Biochemist: What is the starting design, and how does it sit on its target?

Structural biologist: It is an 83-residue minibinder against the toxin ParE4 from Brevundimonas. All the structures and outcomes here come from computation, not from experiment.

Biochemist: The target sequence is: MTRLRLSEDAEADLRLIFWQGLEMFGARQTETYISGLEDQLQQLLLFPDTGRLHTDIQPPVRVQPYGAHVIIYEHIDDIVAVLRIRSAREDWTASPLGSDWP

The starting binder is: MKEEKLEKYREKIKEAIEKMGEEPVLIVLDDGLVVRIRKKGKYYFITLKLEDGEYLIFPVYNPDNDELVDIIIKIIDEEVFEQ

Predicted starting complex, target first:
Amino acid sequence: MTRLRLSEDAEADLRLIFWQGLEMFGARQTETYISGLEDQLQQLLLFPDTGRLHTDIQPPVRVQPYGAHVIIYEHIDDIVAVLRIRSAREDWTASPLGSDWP
Amino acid sequence: MKEEKLEKYREKIKEAIEKMGEEPVLIVLDDGLVVRIRKKGKYYFITLKLEDGEYLIFPVYNPDNDELVDIIIKIIDEEVFEQ
């Protein structure tokens, strides 16, 4: 059965986005933003190849922008695996999966 | 056992779907299992929270209520009990 998997790291990214949004913009704007981000995840579940494939990144990942963020994911078999949700203002191309690399 | 749990879950999910309006519903089941149901257009999106902290989201196209309940129970059975 086709499914979208949200990793622990990506789920933590969503929580951080929520808390930062509350601090910066208040609850109403944050809830609207998070709802739209959820919509985008659901669209990726339906249309997994929408995000641009970045083969210049190792390992290769797909990237879908949404607002101030980018959804970093892969599509393998019947799974859309969301790996991270990064700030678009970061240099995520240098470290797409995050900062805790050995 | 498993079958008793699934039948209990079926009744809870059925009741939630019957009461469901336009807003997502959250169903808390045994052992930390959580099911969230969101309707968007002709789709329902079923979110399971797994024990390892991952979330799975499944699309269901244009179901009636009985079909939706059956599919959600099948998802729980396959993802939670068949592992």
């Amino acid at each position: 059965m086709t499914r979208l998997r949200l990793s622990e790291d990506a789920e933590a990214d969503l929580r951080l986005i929520f808390w930062q949004g509350l601090e910066m913009f208040g609850a109403r704007q944050t809830e609207t933003y998070i709802s739209g981000l959820e919509d985008q995840l659901q669209q990726l579940l339906l249309f997994p190849d929408t995000g641009r494939l970045h083969t210049d990144i190792q390992p290769p990942v797909r990237v879908q922008p949404y607002g101030a963020h980018v959804i970093i994911y892969e599509h393998i078999d019947d799974i859309v695996a969301v790996l991270r949700i990064r700030s678009a203002r970061e240099d995520w191309t240098a470290s797409p999966l995050g900062s805790d690399w050995p | 056992m498993k079958e008793e749990k699934l039948e209990k879950y079926r009744e809870k999910i059925k009741e939630a779907i019957e009461k469901m309006g336009e807003e997502p519903v959250l169903i808390v089941l045994d052992d930390g299992l959580v099911v969230r149901i969101r309707k968007k257009g002709k789709y329902y999106f079923i979110t399971l929270k797994l024990e390892d902290g991952e979330y799975l989201i499944f699309p269901v196209y244009n179901p009636d209520n009985d079909e939706l309940v059956d599919i959600i129970i099948k998802i729980i059975d396959e993802e939670v009990f068949e592992q």

Which parts meet?

Structural biologist: The binder's strand 4 pairs with a target strand, through backbone hydrogen bonds from binder Tyr55 and Ile57 to target Leu6 and Leu4. Binder Tyr43, Phe45 and Pro59 cover a helical patch around target Leu45 and Leu46. Charges flank this core: binder Arg36, Arg38 and Lys40 face the target's Glu38 and Asp39, while binder Glu54 and Glu79 pair with its Arg5 and Arg3.

Biochemist: What does the mutation p.Arg36Tyr do in the binder's strand 2?

Structural biologist: Predicted affinity is essentially unchanged. Arginine forms a salt bridge with target Glu38, which tyrosine only grazes, so that bridge seems dispensable. We keep the starting binder as the working design.

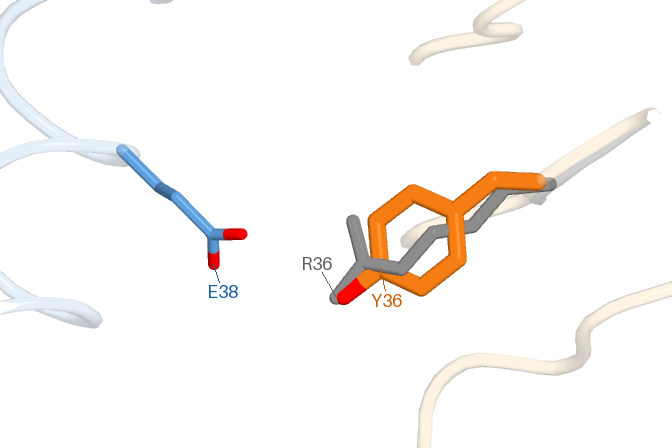
p.Arg36Tyr beside target Glu38, with the old side chain gray, the new one orange and the target blue. Here and below, any dashes link polar atoms that lie close in one sampled model; the discussion ignores those that don't recur across predictions.

Biochemist: And p.Arg36Ser with p.Tyr43Phe in strand 3?

Structural biologist: The calculation strongly disfavors the pair, and we drop it. Originally these positions meet target Glu38 and Leu46, but the variant has no reliable placement. Either serine's small size or the missing tyrosine hydroxyl could matter.

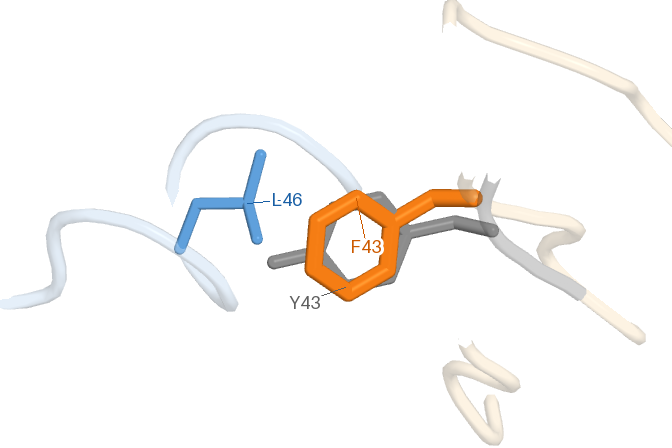
p.Tyr43Phe with target Leu46.

Biochemist: What about p.Ala16Gly in helix 1?

Structural biologist: It is predicted to improve binding, and it enters the working design. Neither residue touches the target consistently, and glycine usually destabilizes helices, so the contacts leave this gain unexplained.

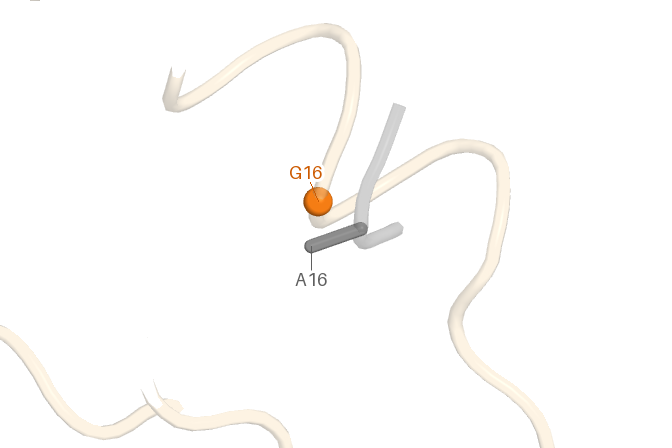
p.Ala16Gly, with no target residue near enough to draw.

Biochemist: How does p.Leu56Phe in strand 4 fare with p.Glu79Ala in helix 2?

Structural biologist: Predicted affinity decreases sharply, so neither stays. In the working design, Leu56 rests against target Arg5, and Glu79 only brushes target Arg3. The variant's position is uncertain. Added bulk or the loss of an acid near those arginines might be responsible.

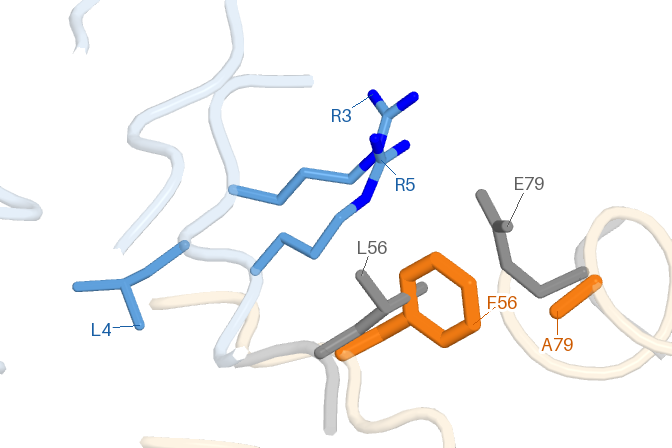
p.Leu56Phe and p.Glu79Ala overlaid on the earlier design's pose, with target Arg3, Leu4 and Arg5.

Biochemist: Take p.Lys40Asn in strand 2 with p.Ile75Met in helix 2.

Structural biologist: That design is predicted to impair binding severely and is set aside. Lys40 normally pairs with target Asp39, and Ile75 lies against target Met1. Asparagine cannot form a salt bridge, but with both mutations present and no trustworthy model of the complex, the cause remains open.

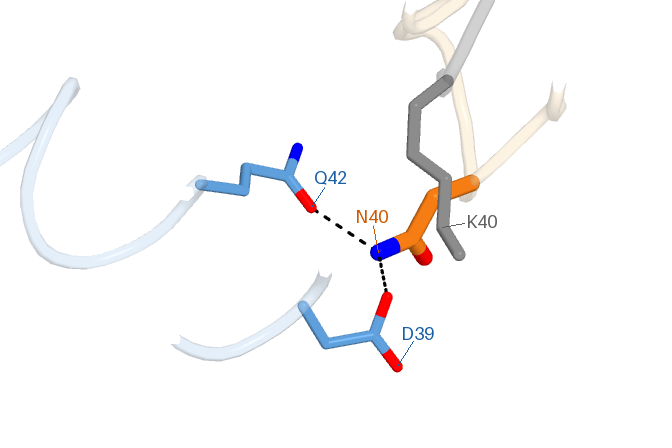
p.Lys40Asn with target Asp39 and Gln42.

Biochemist: What happens with p.Tyr55Asn and p.Leu56Ile, neighbors in strand 4?

Structural biologist: Predicted affinity decreases, and we keep neither. Asn55 preserves tyrosine's contacts with target Leu6 and Glu11 and adds a hydrogen bond to Glu11. Ile56 touches target Arg3 as well as Arg5. Binder helix 2 gains salt bridges to those arginines, while binder Glu54 and Phe58 lose packing against them. Perhaps the aromatic ring's surface is missed, though the contacts don't settle it.

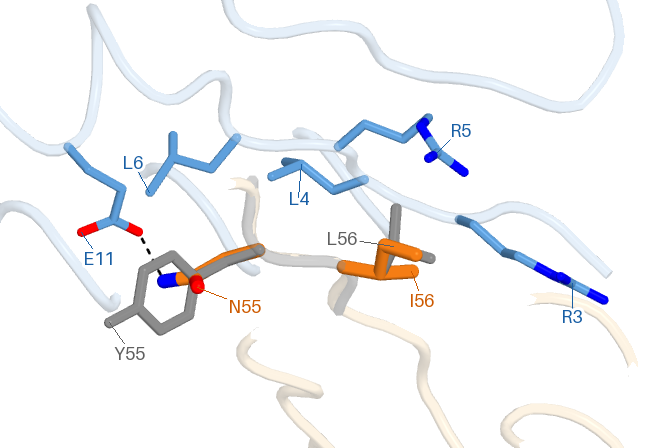
p.Tyr55Asn and p.Leu56Ile with target Arg3, Leu4, Arg5, Leu6 and Glu11.

Biochemist: And p.Lys74Met, in helix 2?

Structural biologist: The calculation has no real preference, so lysine stays. It has no persistent target contact, and methionine merely skims target Met1, probably burying too little surface to matter.

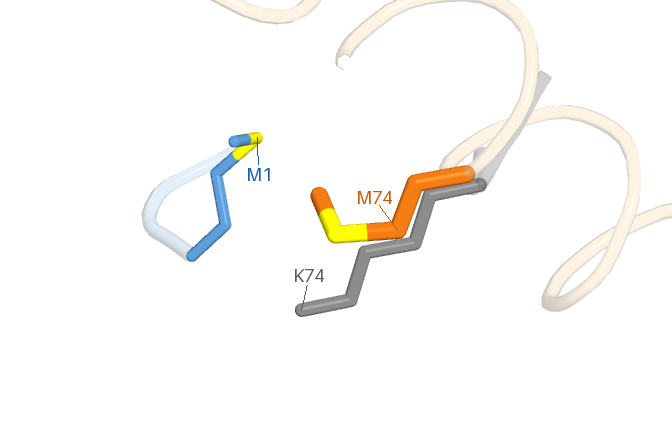
p.Lys74Met with target Met1.

Biochemist: What does p.Ile57Met do in strand 4?

Structural biologist: Predicted affinity increases, and the working design takes it up. Methionine retains the backbone hydrogen bond to target Leu4 and the packing against target Leu4 and Leu45, and it also reaches target Gln42. A longer, unbranched side chain plausibly fills the space between the target's strand and helix better.

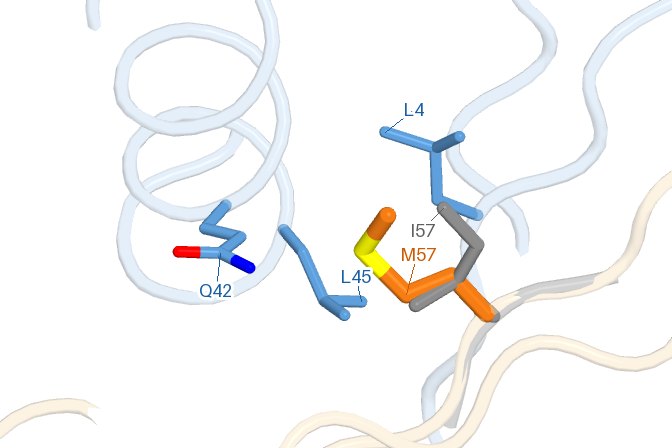
p.Ile57Met with target Leu4, Gln42 and Leu45.

Biochemist: Suppose p.Arg36Tyr is combined with p.Lys40Phe.

Structural biologist: The combination is heavily disfavored by the calculation and goes no further. The salt bridges to target Glu38 and Asp39 disappear, and the rings make only glancing contacts. Since p.Arg36Tyr alone was neutral earlier, suspicion falls on position 40, where phenylalanine offers the target's acid no countercharge.

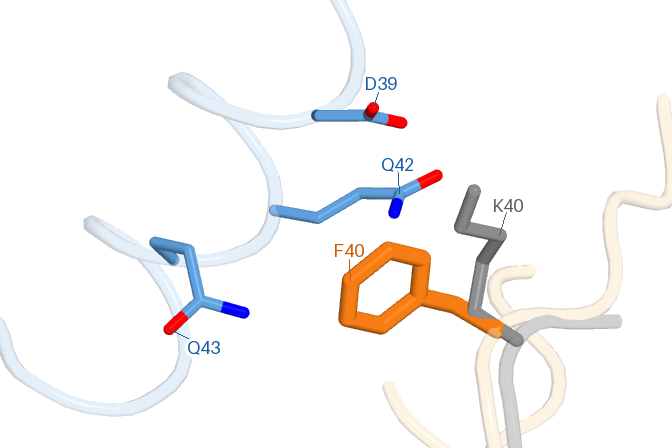
p.Lys40Phe with target Asp39, Gln42 and Gln43.

Biochemist: How about p.Leu56Val?

Structural biologist: Predicted affinity holds about level, so we retain leucine. Valine touches target Arg3 in addition to Arg5, and binder Glu79 gains a salt bridge to Arg5. However, binder Glu54 and Met57 lose packing against target Arg5 and Leu4, respectively. The gains and losses may cancel.

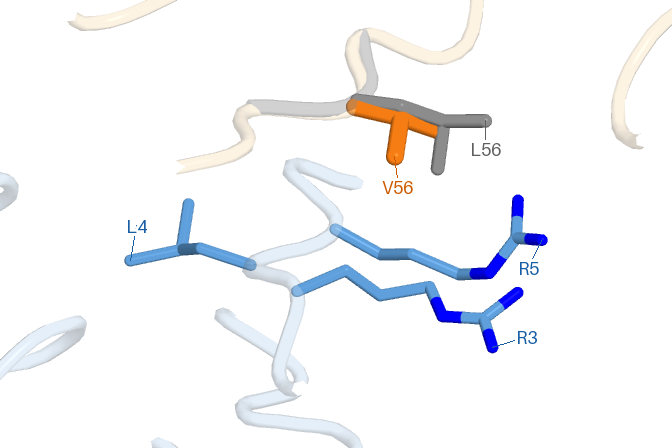
p.Leu56Val with target Arg3, Leu4 and Arg5.

Biochemist: What of p.Arg36Tyr and p.Leu56Phe together with p.Phe45Tyr in strand 3?

Structural biologist: They are predicted to impair binding greatly and are discarded. No dependable arrangement emerges to compare with the old contacts. Phe45 ordinarily sits against target Gln42, Leu45 and Leu46, where a hydroxyl could be costly to bury. But Phe56 also appeared in an earlier disfavored design, so either could be responsible.

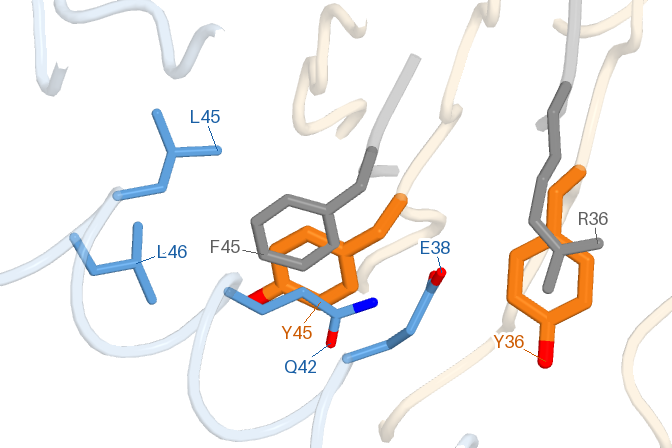
p.Phe45Tyr and p.Arg36Tyr with target Glu38, Gln42, Leu45 and Leu46.

Biochemist: Consider p.Arg38Tyr and p.Lys40His in strand 2, plus p.Tyr55Phe.

Structural biologist: Predicted affinity decreases a great deal, and the working design stands. Arg38 makes salt bridges with target Glu38 and Asp39 and hydrogen bonds with target Ser35 and Gln42, whereas tyrosine just leans on Gln42. His40 loses target Asp39. Phe55 holds target Leu6 but loses Glu11. Removing so much positive charge opposite the acidic patch is a plausible cause.

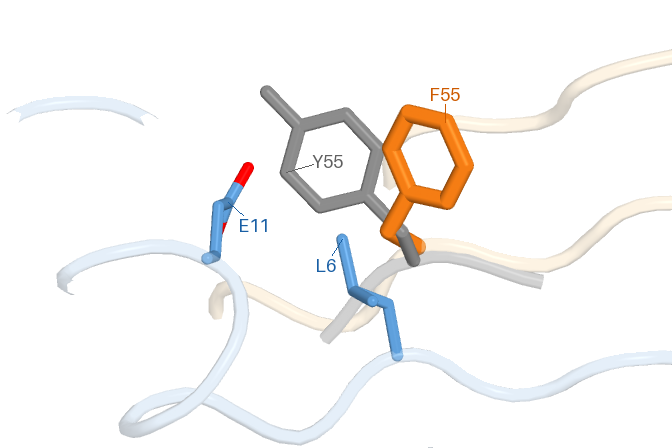
p.Tyr55Phe with target Leu6 and Glu11.

Biochemist: And p.Lys40His by itself?

Structural biologist: The calculation strongly disfavors it, so lysine remains. Histidine, shorter and mostly uncharged at neutral pH, trades the salt bridge with target Asp39 for faint contact with Asp39 and Gln42. This isolates position 40 and suggests that it needs lysine's reach and charge. It could also account for much of the previous loss.

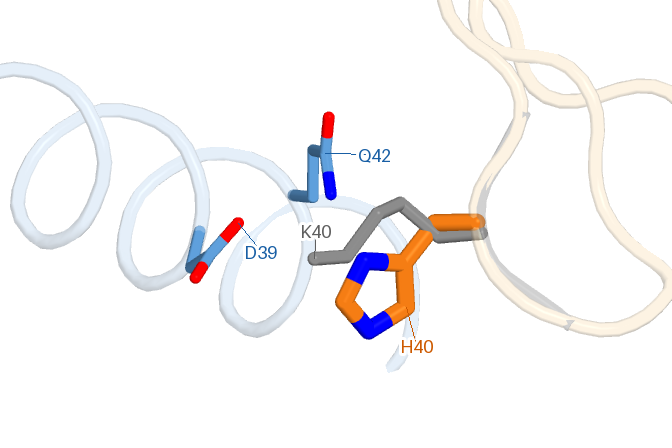
p.Lys40His with target Asp39 and Gln42.

Biochemist: What comes of p.Tyr55Phe with p.Met57Arg?

Structural biologist: A large decrease in predicted affinity, and neither is adopted. These positions normally supply the strand pairing with target Leu6 and Leu4, but the variant cannot be placed reliably. Putting a charge among the target's leucines would be expected to be costly, although Phe55 may contribute too.

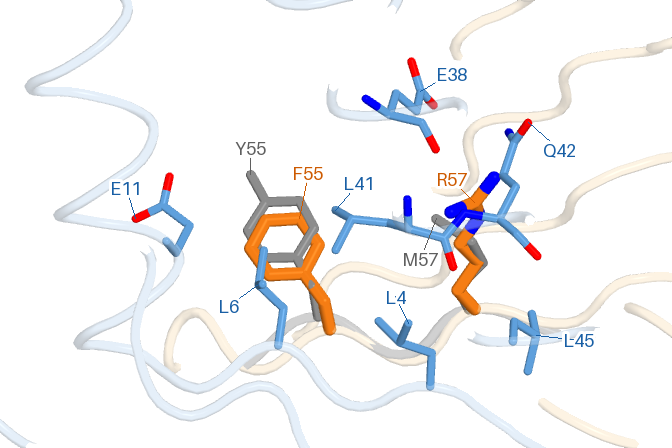
p.Met57Arg and p.Tyr55Phe overlaid on the earlier design's pose, with target Leu4, Leu6, Glu11, Glu38, Leu41, Gln42 and Leu45.

Biochemist: How do p.Gly53His and p.Phe58Trp, both in strand 4, turn out?

Structural biologist: They are predicted to impair binding, so we leave them out. Histidine settles against target Glu8, which glycine hardly reaches, and tryptophan meets target Met1 and Arg3 just as phenylalanine does. The contacts don't explain the loss, though the added bulk might strain the strand.

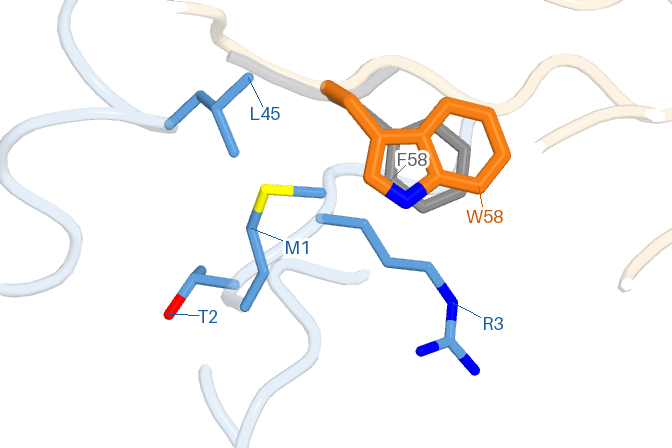
p.Phe58Trp with target Met1, Thr2, Arg3 and Leu45.

Biochemist: What about p.Lys40Asp, p.Tyr43Val and p.Met57Val in one design?

Structural biologist: The calculation disfavors it by a wide margin, and we drop all three. It yields no credible binding geometry. Aspartate would presumably repel target Asp39, lysine's partner, while the valines offer less surface to target Leu46 and Leu4. Their separate effects are unknown.

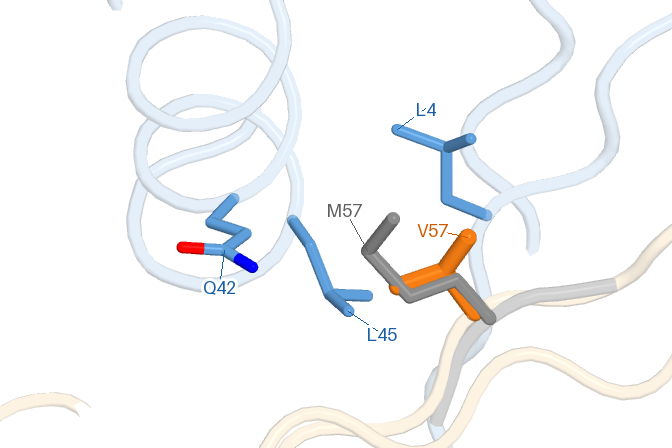
p.Met57Val overlaid on the earlier design's pose, with target Leu4, Gln42 and Leu45.

Biochemist: And p.Arg38Gln with p.Glu54Ile in strand 4?

Structural biologist: This design is favored by the calculation and becomes the working design. Of arginine's interactions, Gln38 keeps only the hydrogen bond to target Gln42. Ile54 gives up the salt bridge and packing with target Arg5, and binder Tyr55 loses its packing against target Glu11. Meanwhile, binder Lys40 gains a hydrogen bond and packing with target Gln42. Better seating of that lysine, or isoleucine's preference for strands, might outweigh the losses, but neither mutation can be credited alone.

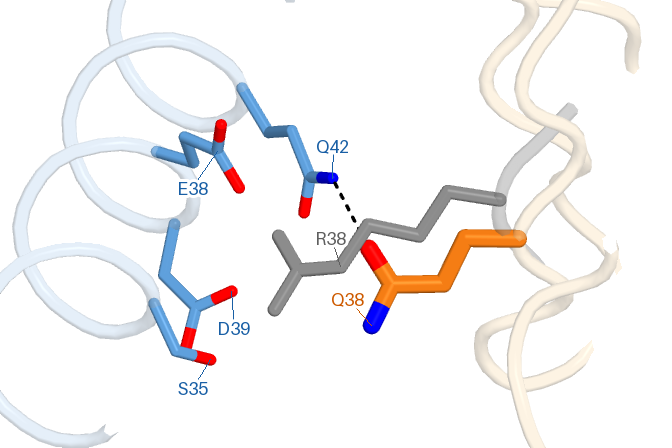
p.Arg38Gln with target Ser35, Glu38, Asp39 and Gln42.

Biochemist: What about p.Gly21Lys in a loop, with p.Leu56Glu and p.Pro59Ala in strand 4?

Structural biologist: Predicted affinity increases, and all three join the working design. Where leucine only lay against target Arg5, Glu56 forms salt bridges and packing with both Arg3 and Arg5. Binder Glu78 and Glu79 gain bridges to Arg3 and Arg5, respectively, and binder Ile75 replaces Phe58 against Arg3. Ala59 largely gives up proline's contact with target Leu45 and Leu46, and position 21 still has no stable contact. Charge matching is an attractive explanation, but Glu56 is not isolated, and similar helix 2 bridges appeared earlier without a gain.

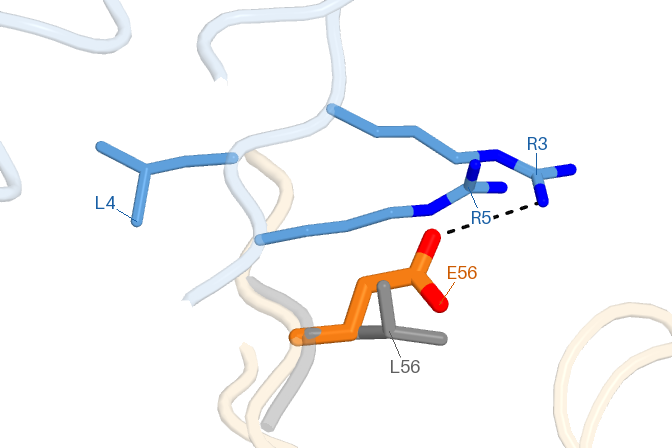
p.Leu56Glu with target Arg3, Leu4 and Arg5.

Biochemist: What does p.Tyr55Arg do?

Structural biologist: It leaves predicted affinity about the same, so tyrosine stays. Arginine keeps the backbone hydrogen bond to target Leu6 and adds salt bridges to target Glu11 and Glu38, while binder Ile54 gains contact with target Glu8. But the packing against Leu6 disappears, as does binder Met57's contact with target Leu41. The polar gains may simply offset the hydrophobic losses.

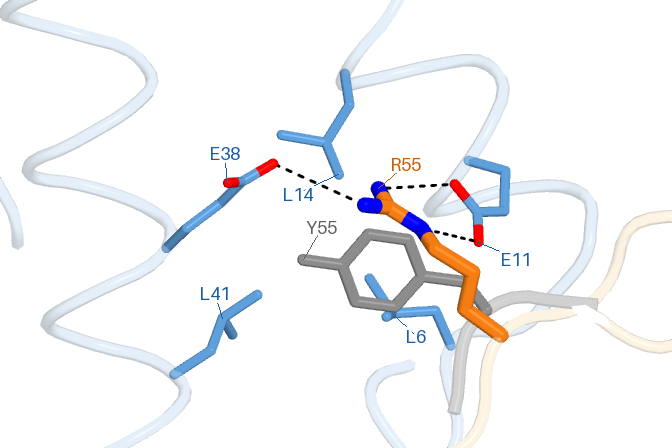
p.Tyr55Arg with target Leu6, Glu11, Leu14, Glu38 and Leu41.

Biochemist: Which design comes out best overall?

Structural biologist: The one carrying p.Ala16Gly, p.Gly21Lys, p.Arg38Gln, p.Glu54Ile, p.Leu56Glu, p.Ile57Met and p.Pro59Ala. Its predicted affinity is far above that of the start, and its interface is modelled with confidence.

Its sequence is: MKEEKLEKYREKIKEGIEKMKEEPVLIVLDDGLVVRIQKKGKYYFITLKLEDGIYEMFAVYNPDNDELVDIIIKIIDEEVFEQ

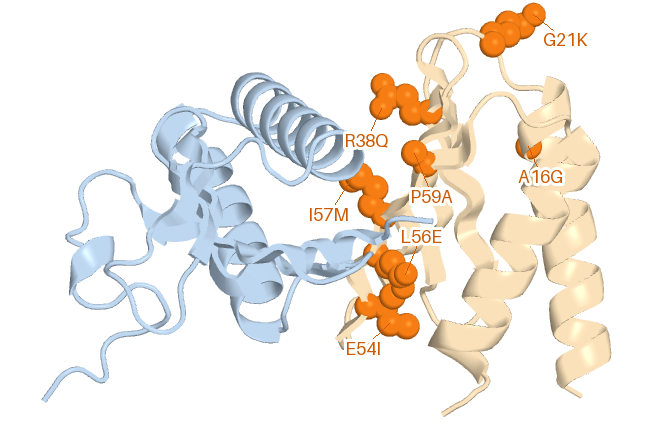
The whole final complex, with the target pale blue, the binder pale orange and the side chains that differ from the start as orange spheres.

Biochemist: So what does this target want from a binder?

Structural biologist: The predictions favor a strand that pairs with target Leu4 and Leu6 through binder positions 57 and 55. Position 57 suits a long, flexible hydrophobic side chain, with methionine reaching target Leu4, Leu41, Gln42 and Leu45. Position 55 accepts tyrosine or arginine. Binder Phe45 and Tyr43 cover the patch around target Leu45 and Leu46, while binder Phe58 and Ile71 meet target Met1.

Around that core, the best design places lysine at 40 against target Asp39 and Gln42, glutamine at 38 beside Gln42, and glutamates at 56, 78 and 79 facing target Arg3 and Arg5.

The clearest thing to avoid is replacing Lys40, since every design that does so is strongly disfavored. Arginine or valine at 57, phenylalanine at 55 or 56, and replacements for Tyr43 or Phe45 also warrant caution, though they appear only in combinations. Salt bridges are not equally valuable: the calculation tolerates losing those at binder positions 36, 38 and 54, and adding new ones does not always raise predicted affinity.